A minibinder for a Psychrobacillus 2'-5' RNA ligase family protein

The starting design was a 75-residue minibinder that laid one strand along a strand of its target, a 2'-5' RNA ligase family protein from Psychrobacillus, and rested a helix against a neighboring target helix. All structures and outcomes here were computed by comparing predicted complexes, and none was measured.

The target sequence was: MYGIIALFDDELNKKILKLWQELKNESISTYAFEIRNRKPHLTIASYSELDKDSFLESLDSYLEDKNSMELLFPSIGSFIGSGTLFFAPVITEELFSFHEDYHTHFKDFHDSQSLYNPGQWIPHCTIANRLSKQKLLEAFLFCTSQNLTMIGQIQEIAVIDASSKTEAPIIFSKRLQPI

The starting binder was: GKRIISFSSFIIRFDRLRFHFYEQNGRYVLFFDFDDKNNSEMSSKELKKALKEFFEEFEKMSKKEFEEFAKDFEQ

Backbone model:
């Protein structure tokens, strides 16, 4: 399984890493530490199988002229059925267009089972997942007691190999052009 | 008074709380906007109490009961 992920500027990244540590310290969630070196991210696409050599060559070329994107998280949300809590971004024209353009360009790699396909995509940055009902309440209360409106940028696109339960190594990454 | 979960288009109301919600791809999604006027005017103590009561009432709803409410918003 492979994920195409958007990574953030250093300052936003550090803020989310700090929150992840706080949730662990409060015994609310260990989500971030269940995968070694997990990074804060927003997922653009996923693939159960991928011809890596062909895909990565195309992705490198595709990203050459793509710009960093402004990112604002004014709210938190929850996928109730999976016990997931997340930061919800403003869906700017740039973010929406990037996702649409990406999936149009990579249509030959389309995975019909992916939750990240156009029309089905709910953009988010995961705070925690698989929370019990009690822990979901605790996580919600913890996050709402903080001033967690966050501002930053998407500055990098990466590909992770998510076949392992303990690691999701980055097998490709590319910095986007500065705004 | 008694607090009632109510639905209005894509909004769940409980006491002074407001959530946006919808269903997509078999998932029910709640959003809590920090800068929503109703949410931001609550004190920290009021918010904690209201959220706790909301989740207690929300959990009492069966999956089937919630799906019936959600159908009324999809028309």
């Amino acid at each position: 399984m492979y994920g195409i992920i958007a990574l953030f500027d250093d300052e936003l990244n550090k803020k989310i890493l700090k929150l992840w540590q706080e949730l662990k310290n409060e015994s609310i969630s260990t989500y971030a530490f269940e995968i070694r070196n997990r990074k804060p991210h927003l997922t653009i696409a996923s693939y159960s199988e991928l011809d890596k050599d062909s895909f990565l060559e195309s992705l490198d070329s595709y990203l050459e002229d793509k710009n960093s994107m402004e990112l604002l998280f004014p709210s938190i949300g929850s996928f109730i059925g999976s016990g997931t809590l997340f930061f919800a971004p403003v869906i700017t024209e740039e973010l929406f267009s990037f996702h649409e353009d990406y999936h149009t360009h990579f249509k030959d790699f389309h995975d019909s089972q992916s939750l990240y396909n156009p029309g089905q995509w709910i953009p988010h940055c995961t705070i925690a997942n698989r929370l019990s009902k009690q822990k979901l309440l605790e996580a919600f209360l913890f996050c709402t007691s903080q001033n967690l409106t966050m501002i930053g940028q998407i500055q990098e696109i990466a590909v992770i190999d998510a076949s392992s339960k303990t690691e999701a190594p980055i097998i490709f990454s590319k910095r986007l052009q500065p705004i | 008074g008694k607090r009632i979960i109510s639905f209005s288009s894509f909004i769940i109301r409980f006491d002074r709380l407001r959530f946006h919600f919808y269903e997509q791809n078999g998932r029910y999604v709640l959003f809590f906007d920090f800068d929503d006027k109703n949410n931001s005017e609550m004190s920290s103590k009021e918010l904690k109490k209201a959220l706790k009561e909301f989740f207690e009432e929300f959990e009492k709803m069966s999956k089937k009961e919630f799906e019936e409410f959600a159908k009324d918003f999809e028309q």

Along the binder's third strand and the following loop, Tyr28, Leu30, Phe32 and Phe34 made backbone hydrogen bonds with target Ile80, Ser78, Ile76 and Pro74, respectively. From the binder's third helix, Leu51 and Phe55 met a hydrophobic patch formed by target Leu137, Phe140 and Leu141. Each variant was built on the best design so far, the working design.

The first variant changed binder tyrosine 28 to tryptophan, and it was predicted to bind less favorably than the start. The tyrosine's backbone had paired with target Ile80, but the mutant could not be placed reliably, so the contacts offered no explanation. It was dropped.

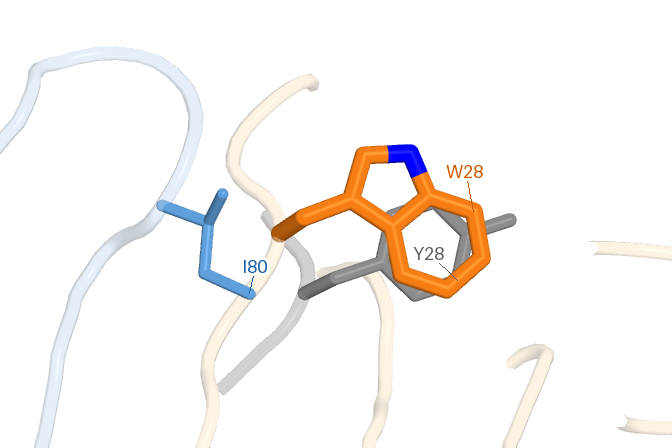
Binder tyrosine 28 to tryptophan beside target Ile80, with the old side chain gray, the new one orange and the target blue. Dashes in these pictures mark polar contacts in a single prediction; the text counts only contacts that most of the models share.

Next came binder isoleucine 5 to arginine, phenylalanine 21 to valine, arginine 27 to glutamate and phenylalanine 34 to glutamine. The predicted consequence for binding was a gain. Binder Glu27 touched target Gly81 in place of Phe79 and Leu115, while binder Gln34 kept its backbone bond but gave up target Ser75, Thr144 and Leu148. The other two positions had little or no contact. No single mutation could be credited, and all four entered the working design.

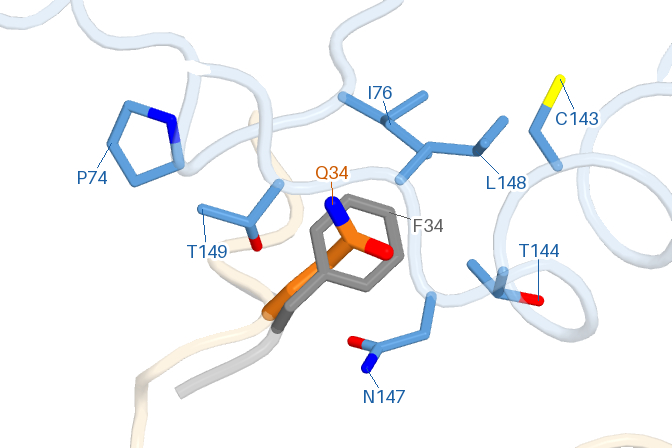
Binder phenylalanine 34 to glutamine, near target Pro74, Ile76, Thr144 and Leu148.

The binder was then altered by returning glutamate 27 to arginine, and its modelled grip loosened. This strand residue left target Gly81 and only grazed target Phe79, Leu115, Gln120 and Ile122, suggesting that the long cationic side chain found no snug site. Glutamate stayed.

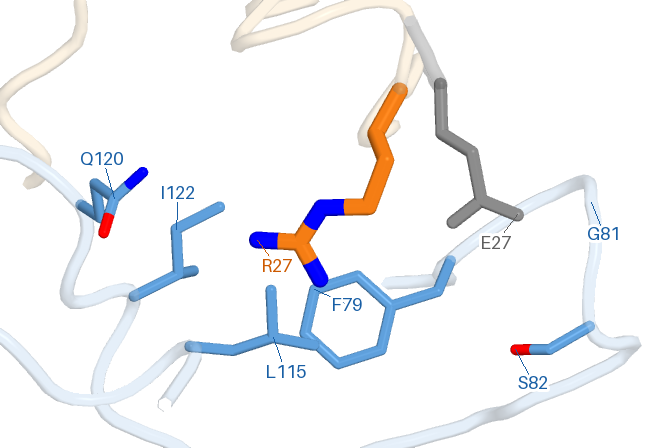
Binder glutamate 27 to arginine, near target Phe79, Gly81, Leu115 and Gln120.

With binder phenylalanine 31 to isoleucine, phenylalanine 32 to tyrosine and glutamine 34 to phenylalanine, the predicted association seemed to improve. Binder Ile31 kept only target Phe86, whereas binder Tyr32 added packing against target Ile76. The restored ring at binder position 34 again reached target Ser75, Thr144 and Leu148. Better burial of this largely nonpolar area may have helped, though the mutations were not separated. All three were kept.

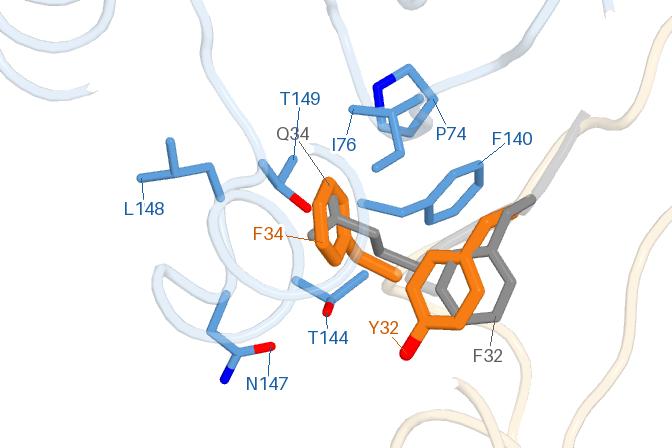
Binder glutamine 34 to phenylalanine and phenylalanine 32 to tyrosine, near target Ile76, Phe140, Thr144 and Leu148.

Judged against the working design, binder glycine 1 to alanine, leucine 30 to phenylalanine and phenylalanine 34 to tryptophan greatly diminished predicted binding. Binder position 1 lost a faint contact and position 30 kept its partners. Binder Trp34 reached target Phe87 and hydrogen-bonded to target Thr149, but left Thr144. The larger rings may have fitted poorly, although the contacts did not show why the loss was so large. The variant was discarded.

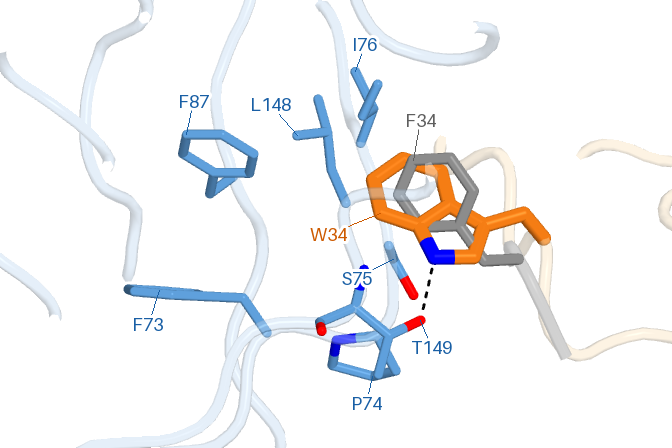
Binder phenylalanine 34 to tryptophan, near target Pro74, Ile76, Phe87 and Thr149.

In simulations, the variant changing binder arginine 13 to lysine was predicted to bind about as favorably as the working design. Neither side chain, on the first strand, made lasting contact with the target, and arginine remained.

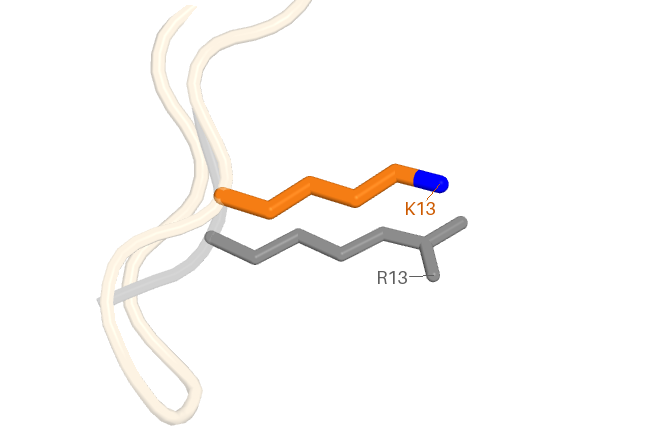
Binder arginine 13 to lysine, with no target residue close enough to draw.

For binder isoleucine 4 to phenylalanine, lysine 48 to arginine and aspartate 72 to serine, the computed result was a gain in binding. In the binder's first helix, Ile4 had rested on target Ile91 and Phe96, while its replacement only brushed Ile91. Binder Arg48 stayed against target Leu141, and position 72 remained off the interface. Elsewhere, binder Phe58 gained packing and a backbone hydrogen bond with target Lys133, so the benefit may have been indirect. All three were carried forward.

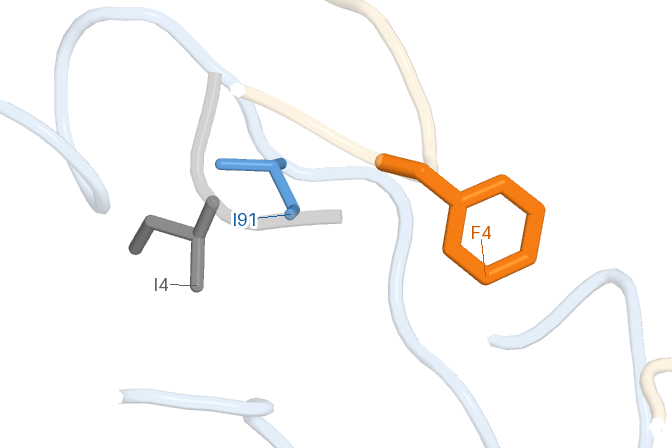
Binder isoleucine 4 to phenylalanine near target Ile91, with the old binder laid onto the new pose.

Changing binder glutamate 74 to methionine left the predicted grip about as it was. This position near the chain's end had no stable target contact before or after, and the mutation was not adopted.

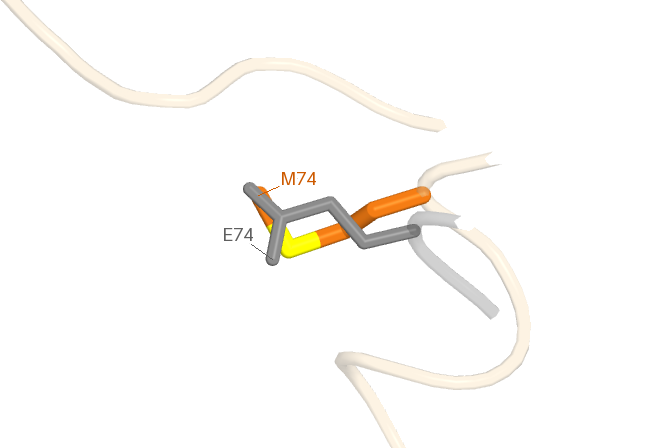
Binder glutamate 74 to methionine, with no target residue within drawing range.

With binder phenylalanine 19 to methionine, tyrosine 28 to phenylalanine and phenylalanine 55 to valine, the modelled association deteriorated sharply. Binder Phe55 had spanned target Leu136, Leu137 and Phe140, but valine reached only Leu137. Binder Met19 hardly met target Phe140, while binder position 28 kept its backbone bond. Uncovering the hydrophobic patch was a plausible cause, and the working design stood.

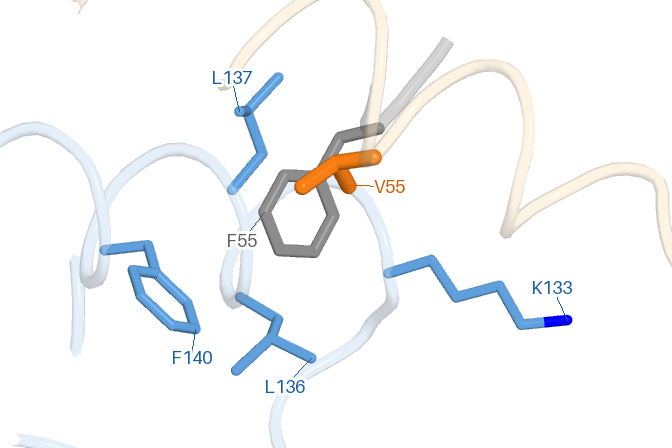
Binder phenylalanine 55 to valine, facing target Leu136, Leu137 and Phe140.

Compared with the working design, binder arginine 5 to leucine, leucine 47 to methionine and phenylalanine 55 to tyrosine gave far weaker predicted binding. The original residues had contacted, in turn, target Ile91 and Phe96, target Thr144, and the hydrophobic patch. No dependable arrangement emerged for the mutant, so the loss could not be traced, and nothing was kept.

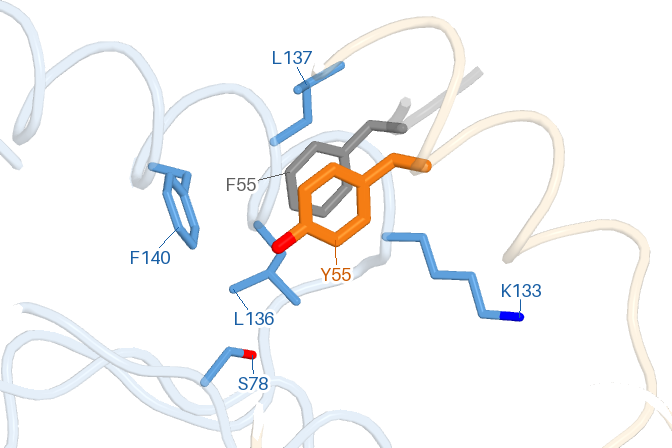
Binder phenylalanine 55 to tyrosine, near target Ser78, Leu136, Leu137 and Phe140.

Another variant combined binder leucine 30 to arginine, tyrosine 32 to lysine and leucine 51 to valine. It was predicted to bind far less favorably. The old side chains had covered target Ile80, Ile76, Thr144 and Leu141, and the new complex was too uncertain to read. Placing two charges against mostly nonpolar surface may have been costly. It too was set aside.

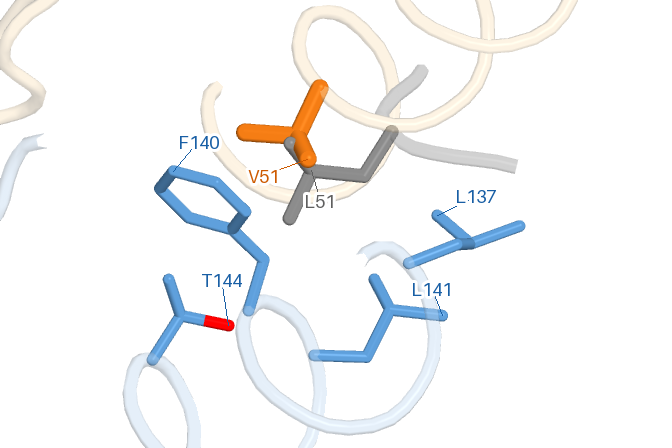
Binder leucine 51 to valine, near target Leu137, Phe140, Leu141 and Thr144.

The binder was next altered by phenylalanine 55 to tyrosine alone, and its predicted grip loosened greatly. The tyrosine hydrogen-bonded to target Ser78 and lay against target Ile80 and Leu136, but lost Leu137 and Phe140. Satisfying the added hydroxyl apparently drew the ring off the hydrophobic patch, and the new bond did not compensate. Phenylalanine stayed.

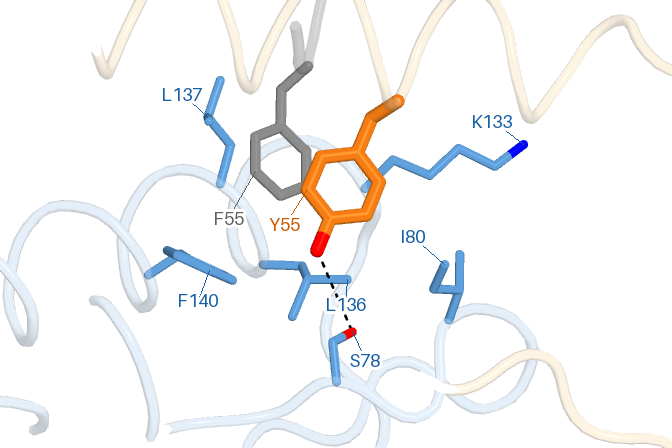
Binder phenylalanine 55 to tyrosine, among target Ser78, Ile80, Leu136, Leu137 and Phe140.

With binder glycine 1 to aspartate, glutamate 27 to aspartate, and leucines 47 and 51 to alanine, the computed association seemed to worsen. Binder Asp27 hydrogen-bonded to the backbone of target Gly81. In the binder's third helix, however, Ala47 lost target Thr144, and Ala51 traded target Leu141 for Phe140. Thinner packing between the helices may have outweighed the new contacts, and the set was rejected.

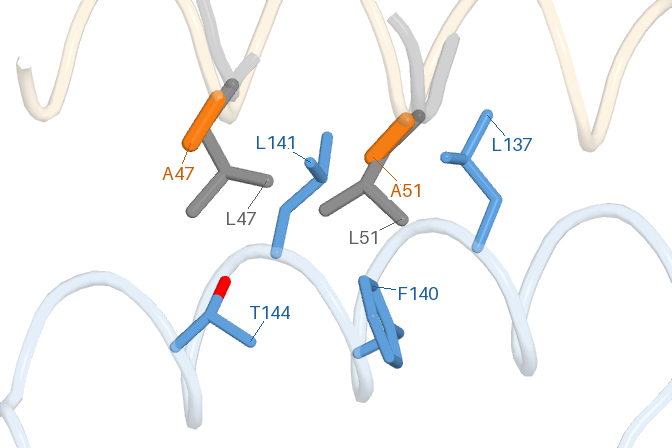
Binder leucines 51 and 47 to alanine, opposite target Phe140, Leu141 and Thr144.

Judged against the current working design, binder tyrosine 28 to tryptophan conferred improved predicted binding. The backbone bond to target Ile80 persisted, and binder Asn25 gained a hydrogen bond to the backbone of target Gln120, while a few contacts elsewhere disappeared. These shifts did not clearly explain the gain. The same mutation had hurt the starting design, so its effect evidently depended on the surrounding sequence. This time it was kept.

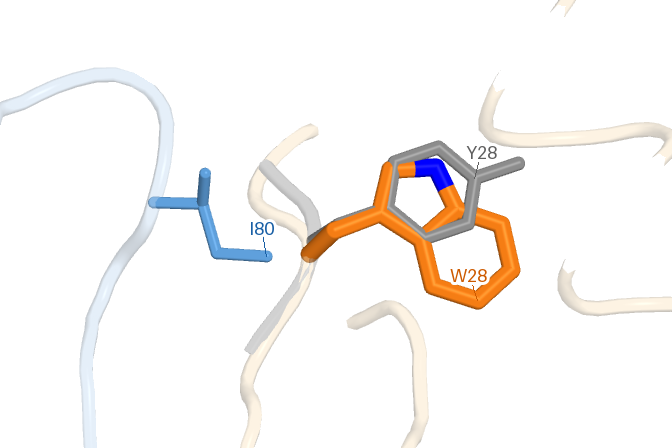
Binder tyrosine 28 to tryptophan, next to target Ile80.

A variant with binder phenylalanine 4 to valine, tryptophan 28 to tyrosine, tyrosine 32 to serine and phenylalanine 55 to alanine was predicted to bind far less favorably. It removed rings that had covered target Phe96, Ile76, Thr144 and the hydrophobic patch, and it could not be positioned with confidence. Lost nonpolar burial was a likely reason, and it was dropped.

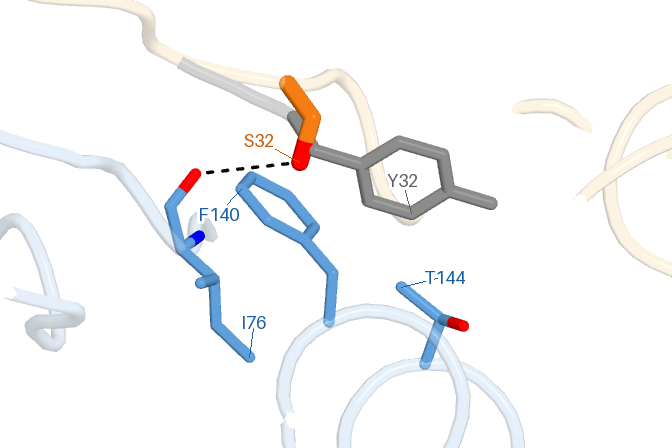
Binder tyrosine 32 to serine, near target Ile76, Phe140 and Thr144.

For binder phenylalanine 34 to threonine, the predicted consequence was a large loss of binding. Threonine kept the backbone bond to target Pro74 and added another hydrogen bond there, but lost target Ser75, Ile76, Thr144 and Leu148. Binder Tyr32 also lost its packing, suggesting that the ring had both filled this site and steadied its neighbor. Phenylalanine was retained.

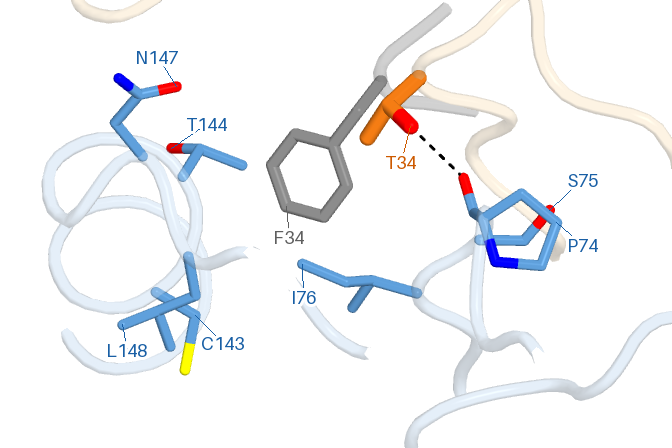
Binder phenylalanine 34 to threonine, near target Pro74, Ile76, Thr144 and Leu148.

The best design overall was therefore the working design that had gained Trp28, and it was predicted to bind far better than the start. It also carried Phe4, Arg5, Val21, Glu27, Ile31, Tyr32, Arg48 and Ser72.

Its sequence was: GKRFRSFSSFIIRFDRLRFHVYEQNGEWVLIYDFDDKNNSEMSSKELRKALKEFFEEFEKMSKKEFEEFAKSFEQ

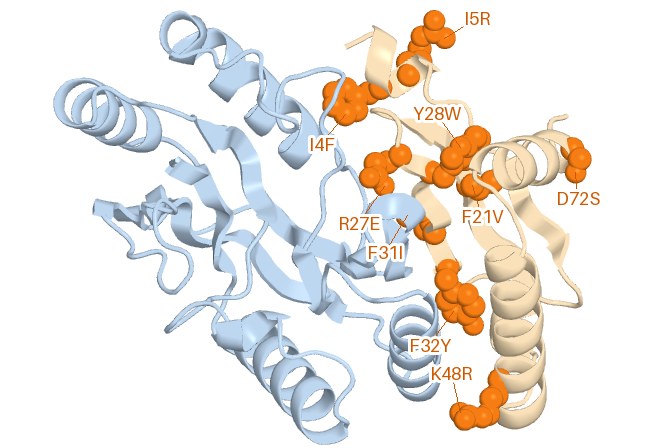
The whole final complex, with the target pale blue, the binder pale orange and side chains that differ from the start as orange spheres.

Taken together, the predictions favored a binder whose positions 28, 30, 32 and 34 paired by backbone with the target from Pro74 to Ile80, with nonpolar side chains covering the surface alongside. The clearest preferences were for phenylalanine at binder position 34, against target Ile76, Thr144 and Leu148, and at binder position 55, against target Leu136, Leu137 and Phe140. Single mutations also favored binder Glu27 over arginine and, in the later sequence only, Trp28 over tyrosine. Support for an aromatic at binder position 32 and leucines at 30, 47 and 51 was less direct, coming from grouped mutations. The predictions argued against shrinking these side chains, adding charge at binder positions 30 and 32, or enlarging 30 and 34 together. Above all, they disfavored trading close hydrophobic packing for an extra hydrogen bond.